Nanobody design against a Lachnospiraceae DUF6673 domain-containing protein

Target, a DUF6673 domain-containing protein from Lachnospiraceae: MVIHGICLDFALYNADKDTKEKYFRELEKMQHLLKNVPHGNEQEKNKYLCDSIKQMFDSIFGEGAGVEVCGEENDLLLHMDAYEQLVNEQIRQQEQYNGIMERLGSMRKRK

Starting nanobody, numbered sequentially along the chain: DVQLQASGGGSVQAGGSLRLSCVASQNLDDFFILGWYRQVPGSQRERVALIISDFANYAGSVEGRFTISRDNAKNSIYLQMNNLKPEDSAVYYCRALGLGQYWGQGTQVTVSS

The predicted pose of the binder on its target:
Amino acid sequence: MVIHGICLDFALYNADKDTKEKYFRELEKMQHLLKNVPHGNEQEKNKYLCDSIKQMFDSIFGEGAGVEVCGEENDLLLHMDAYEQLVNEQIRQQEQYNGIMERLGSMRKRK
Amino acid sequence: DVQLQASGGGSVQAGGSLRLSCVASQNLDDFFILGWYRQVPGSQRERVALIISDFANYAGSVEGRFTISRDNAKNSIYLQMNNLKPEDSAVYYCRALGLGQYWGQGTQVTVSS
């Protein structure tokens, strides 16, 4: 897949890779982030959220991936856009996989 | 599981305003990103606005006219839509992104010229 012109190897249903385990492990971490956002000024909150999204990309795709995709600055709009694109692609791949499984299921005997 | 209930749609003349509401069945801090999307028949859903914490991201076509907000005490997000245009006519869906994704049932917005 490509996010902000950066090519990322995001094959969730490739059994020869650990991308799926990394992705869902990082999603679980993200669920706790909003409960731990600093009670600081807007710039501190912005940096925390940007750093969190960069770390997610680094964990899934390797060190430096977050900066390549989201830049070095605390542009939260770019970071949010990148995160949404990643989640949308995960969902697209899951729906494609589920559609295959549903078609295989419908080929079974009726009743 | 997570339920999202969208409301506040309706018909309005161009230049008018509407406020959409979306109530979640659980605390909004269980989701990393919340948002509003819209869909015109025959097209894919398109992003209108996203919110993380207190920070918002808008599609260029609505920036300066629409405002997304959240109220954690009410488990609700809102979309204030001002200076509405006929091009804004669509079904509007709220979305929550956490460990999974969840969609509201949609609310129709119709803007007549």

All structures and binding outcomes described here were computed, and none was measured.

The first mutant, L97E in CDR3, was predicted to be strongly deleterious relative to the starting design, which remained the parent. The leucine had rested against target V87, whereas the mutant could not be placed reliably. A charge probably fitted poorly against that nonpolar side chain.

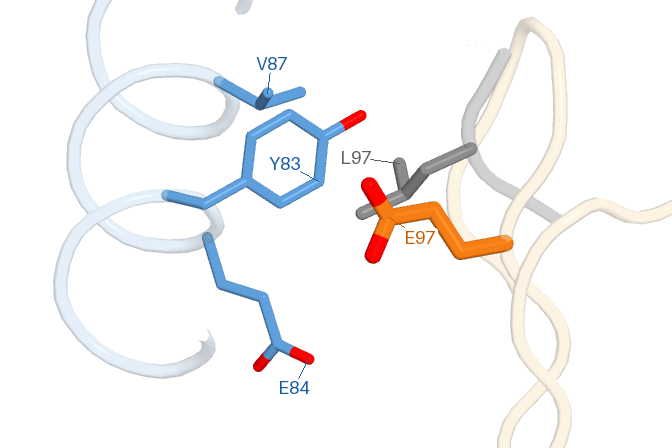
L97E beside target Y83, E84 and V87, with the old side chain in gray, the new one in orange and target residues in blue. The close-ups each come from a single predicted structure, whose polar contacts are dashed; the description keeps to bonds found in a majority of the models.

I52L, in CDR2, ranked far higher and became the parent. Both isomers touched target L49 and M80, but leucine reached L34 in place of L76. Moving the side chain's branch point outward seemed to suit this hydrophobic patch, even though binder L99 lost its contact with target L27.

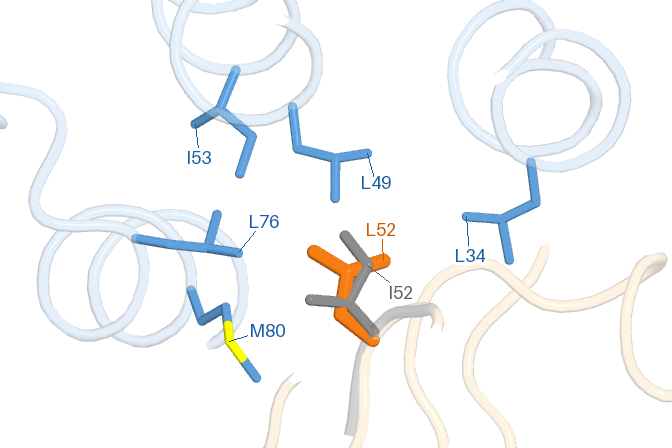
I52L among target L34, L49, I53, L76 and M80.

F55D/G98F was expected to hurt badly and was dropped. In the parent, F55 in CDR2 lay against target K45, N46, L49 and L76, while G98 in CDR3 only grazed target L27 and Q31. No dependable binding geometry emerged for the mutant. Either a charge among leucines or bulk in place of glycine could have been responsible.

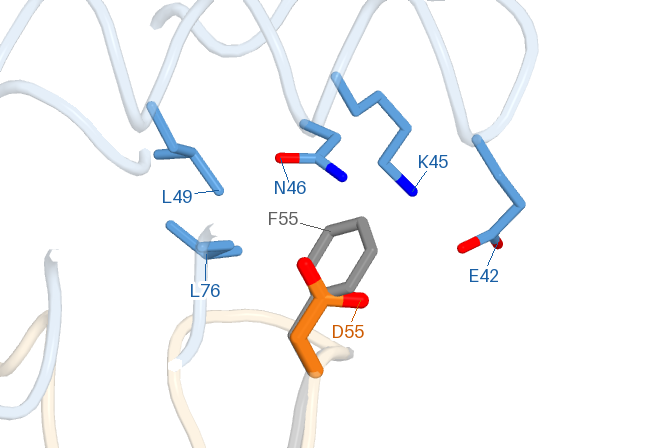
F55D laid onto the parent's pose, with target E42, K45, N46, L49 and L76.

The CDR2 edit I51L was computed to be highly unfavorable and was not kept. Either residue made only marginal contact with target M80, so local packing did not explain the result. Elsewhere, binder D30 lost its salt bridge to target K35, binder I33 its packing on M80, and binder N57 its hydrogen bond to the L77 backbone. Position 51 may have helped hold the loops in shape.

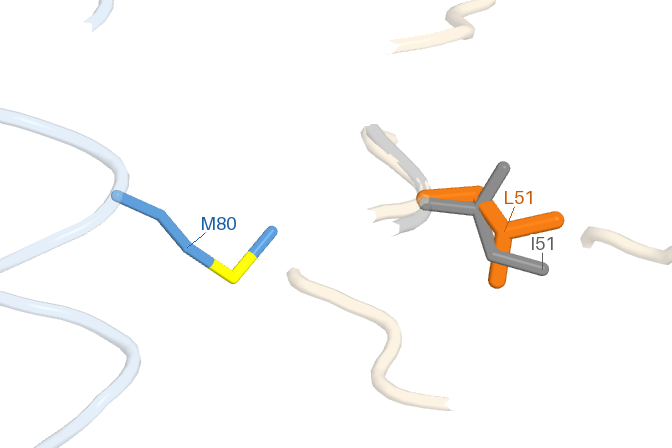
I51L near target M80.

I33T/Q101N ranked far below the parent and was discarded. I33 in CDR1 had contacted target M80 and Y83, whereas the smaller, polar threonine merely brushed M80. In CDR3, position 101 traded packing on target I91 for hydrogen bonds to E84 and N88. The binder shifted and gained some hydrophobic contacts, but its framework lost the Y37 hydrogen bond to target E84 and the R47 salt bridge to target D81. The cost could not be assigned to either edit alone.

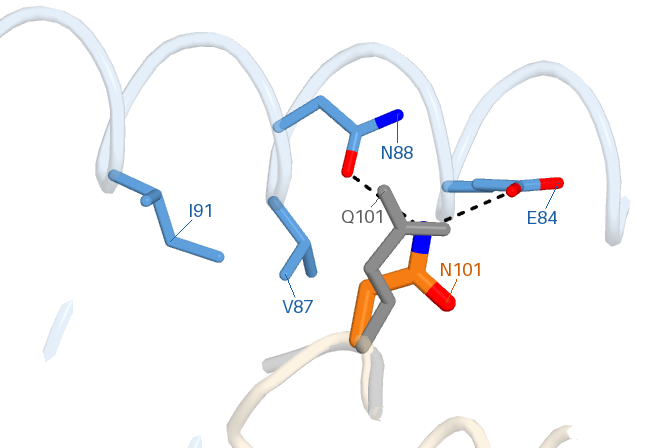
Q101N with target E84, V87, N88 and I91, the parent laid onto the new pose.

F32Y/S53G was predicted to be beneficial and was carried forward alongside I52L. F32 in CDR1 had sat against target M30, L33, I53 and Y83. In a shifted pose, the tyrosine lay on target L27, Q31 and V87 and made a backbone hydrogen bond with Y83. Binder position 53, in CDR2, had little contact before or after. Binder D29 and F31 gained backbone hydrogen bonds to target Q31, while binder D30 lost its own, along with its salt bridge to K35. Tyrosine's hydroxyl may have favored a more polar site, or glycine may have let the loop relax, but the edits were not tested separately.

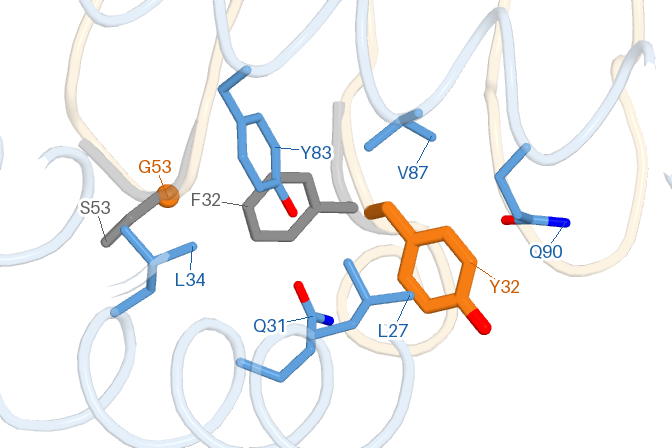
F32Y/S53G with target L27, Q31, L34, Y83, V87 and Q90, the earlier binder laid onto the new pose.

Against this new parent, F55S ranked much lower and was rejected. The phenyl ring had spanned target L34, V37, K45, L49, L76 and M80, a largely nonpolar surface that serine could only skim. CDR1 also suffered, losing the backbone hydrogen bonds from F31 to target Q31 and from Y32 to target Y83.

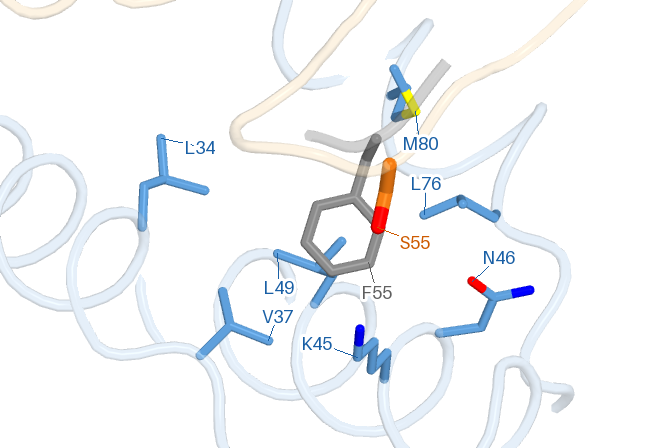
F55S among target L34, V37, K45, N46, L49, L76 and M80.

F55L was computed to be strongly unfavorable, leaving the parent in place. Of the ring's target partners, leucine kept only K45 and L49, and binder Y32 lost its hydrogen bond to target Y83 and its packing on V87. Hydrophobicity alone appeared insufficient.

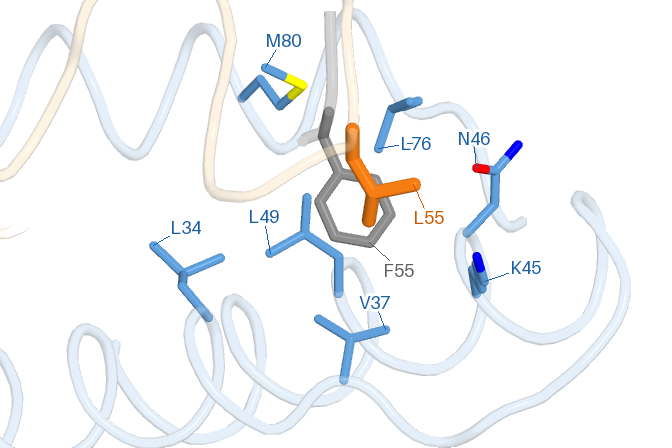
F55L with target L34, V37, K45, N46, L49, L76 and M80.

F55M was expected to hurt severely and was set aside. The flexible methionine lay along target K45, N46 and L49 but gave up L34, V37, L76 and M80, suggesting that length could not replace a broad ring. Binder Y32 again lost its hydrogen bond to target Y83.

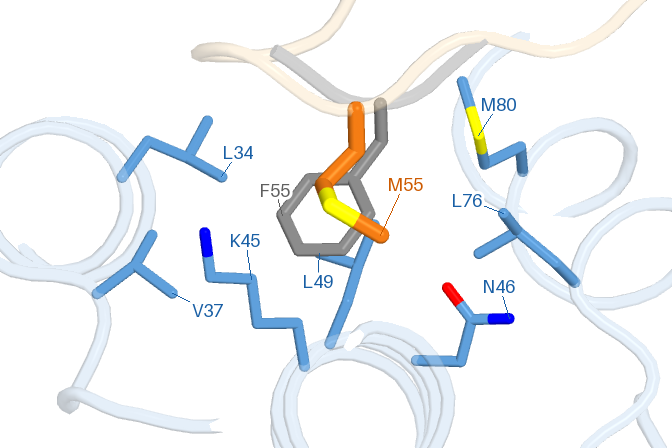
F55M beside target L34, V37, K45, N46, L49, L76 and M80.

N57V, in CDR2, was expected to help and joined the parent. Valine gave up asparagine's hydrogen bond to the backbone of target L77, but kept the packing on L77 and M80 and added L76. Binder R47 and L50 also gained packing on target D81 and M80, respectively. On this greasy stretch of helix, nonpolar contact was apparently worth more than the hydrogen bond.

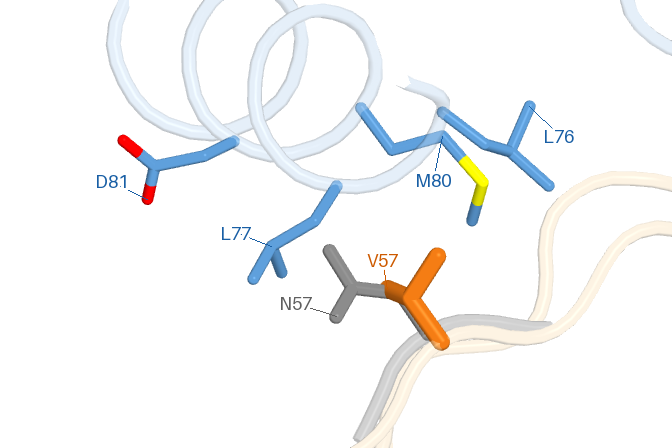
N57V near target L76, L77, M80 and D81.

The CDR3 edit R95K was predicted to be roughly neutral, and the parent kept arginine. Lysine preserved the salt bridge to target E84 but not the hydrogen bond to target N88, which binder L97 now contacted. The positive charge was plausibly the more important feature.

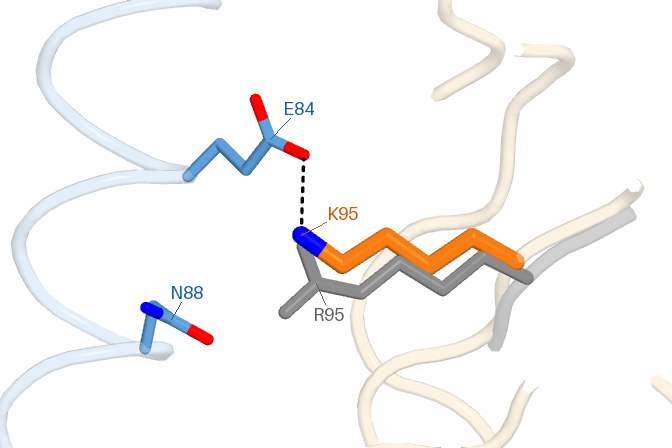
R95K with target E84 and N88.

F55P/A56N ranked far lower and was not adopted. It removed the ring from its hydrophobic patch and enlarged an alanine that had scarcely reached target L76 and M80. The mutant's placement was too uncertain to read contacts from. Losing the ring was a likely cause, given the single edits at 55, though proline's rigidity or the asparagine could have contributed.

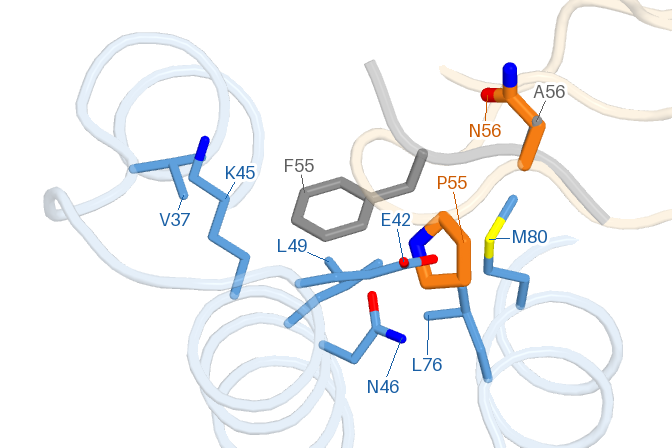
F55P/A56N laid onto the parent's pose, with target V37, E42, K45, N46, L49, L76 and M80.

G98P was computed to be unfavorable, so glycine stayed. Where glycine had hardly met target I91, proline packed against both V87 and I91. However, binder D29 and F31 lost their backbone hydrogen bonds to target Q31, and F31 instead packed on target L27, M30 and Q31. The added packing seemingly did not repay a stiffer CDR3 or the rearranged CDR1 contacts.

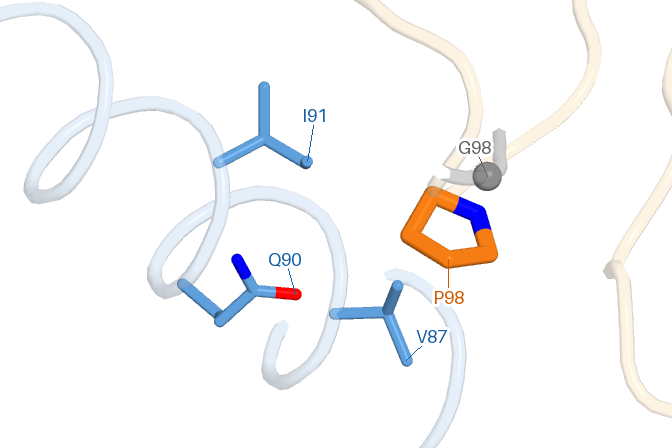
G98P beside target V87, Q90 and I91.

L50Y/L97I was predicted to be highly deleterious and was dropped. L50 in CDR2 had covered target M80 and E84, and L97 in CDR3 had covered target V87 and I91. The mutant gave no trustworthy complex. Tyrosine's bulk or isoleucine's branching near the backbone might have spoiled the fit.

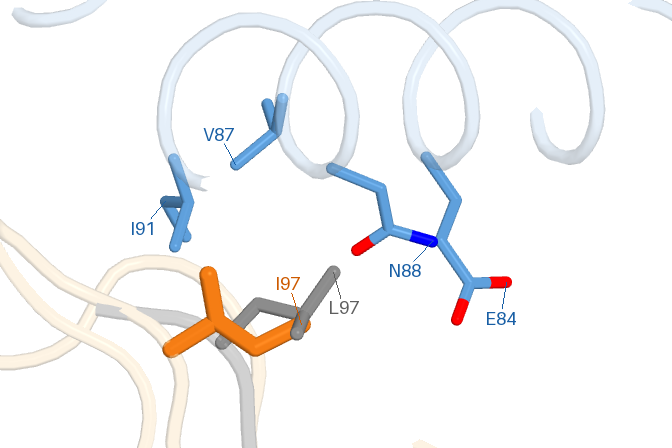
L97I with target E84, V87, N88 and I91.

V57I ranked about level with the parent, which retained valine. Both residues contacted target L76, L77 and M80, so the extra carbon found no new partner, and binder L50 lost its packing on M80.

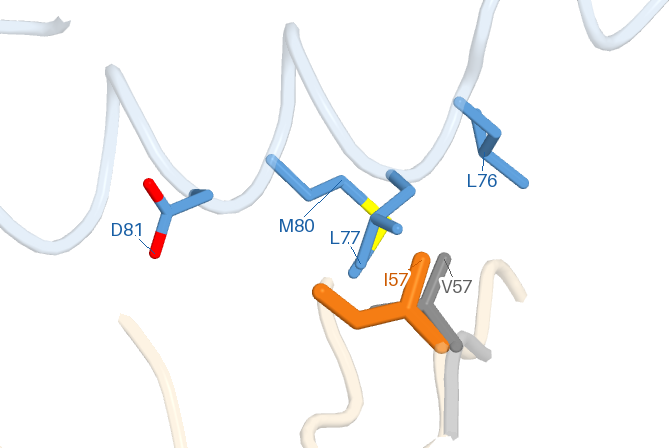
V57I near target L76, L77, M80 and D81.

F55I was expected to hurt greatly and was rejected. Isoleucine held on to target V37, K45, L49 and L76 but missed L34 and M80, presumably for lack of reach. Binder L50 also lost its packing on M80, and binder Y32 its backbone hydrogen bond to target Y83.

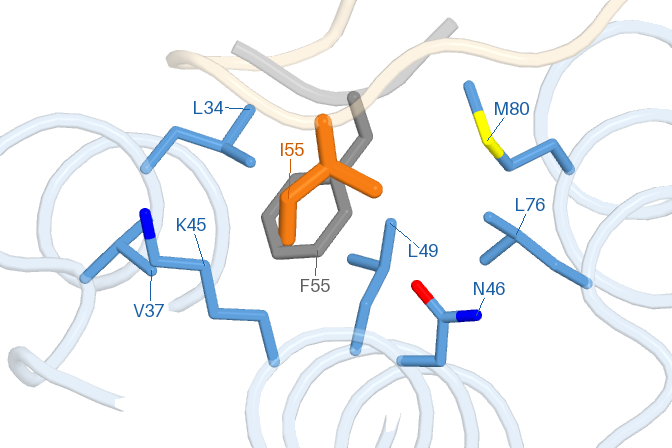
F55I among target L34, V37, K45, N46, L49, L76 and M80.

The best design overall was F32Y/I52L/S53G/N57V, which ranked far above the start and had a confidently predicted interface.

Final sequence: DVQLQASGGGSVQAGGSLRLSCVASQNLDDFYILGWYRQVPGSQRERVALILGDFAVYAGSVEGRFTISRDNAKNSIYLQMNNLKPEDSAVYYCRALGLGQYWGQGTQVTVSS

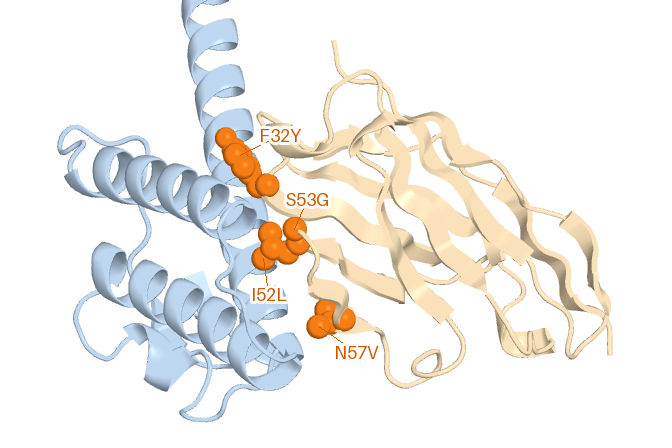
The whole final complex, with the target in pale blue, the binder in pale orange and the side chains changed by F32Y/I52L/S53G/N57V as orange spheres.

The predictions favored a hydrophobic CDR2 covering target L34, V37, L49, L76, L77 and M80. That meant leucine over isoleucine at binder position 52, valine or isoleucine at 57, and phenylalanine at 55, where every replacement tried, none of them aromatic, ranked far lower. In CDR1 they favored Y32, tested only together with G53 in CDR2, in a pose with backbone hydrogen bonds to target Q31 and Y83. The target's acidic D81 and E84 were met by binder R47, with E84 also engaged by binder Y37 and by arginine or lysine at 95. Binder L50 and L97 supplied nonpolar packing on target M80 and on V87 and I91, respectively. The predictions argued against glutamate at 97, proline at 98, leucine at 51 and the pairs I33T/Q101N and L50Y/L97I, and most consistently against giving up the ring at 55.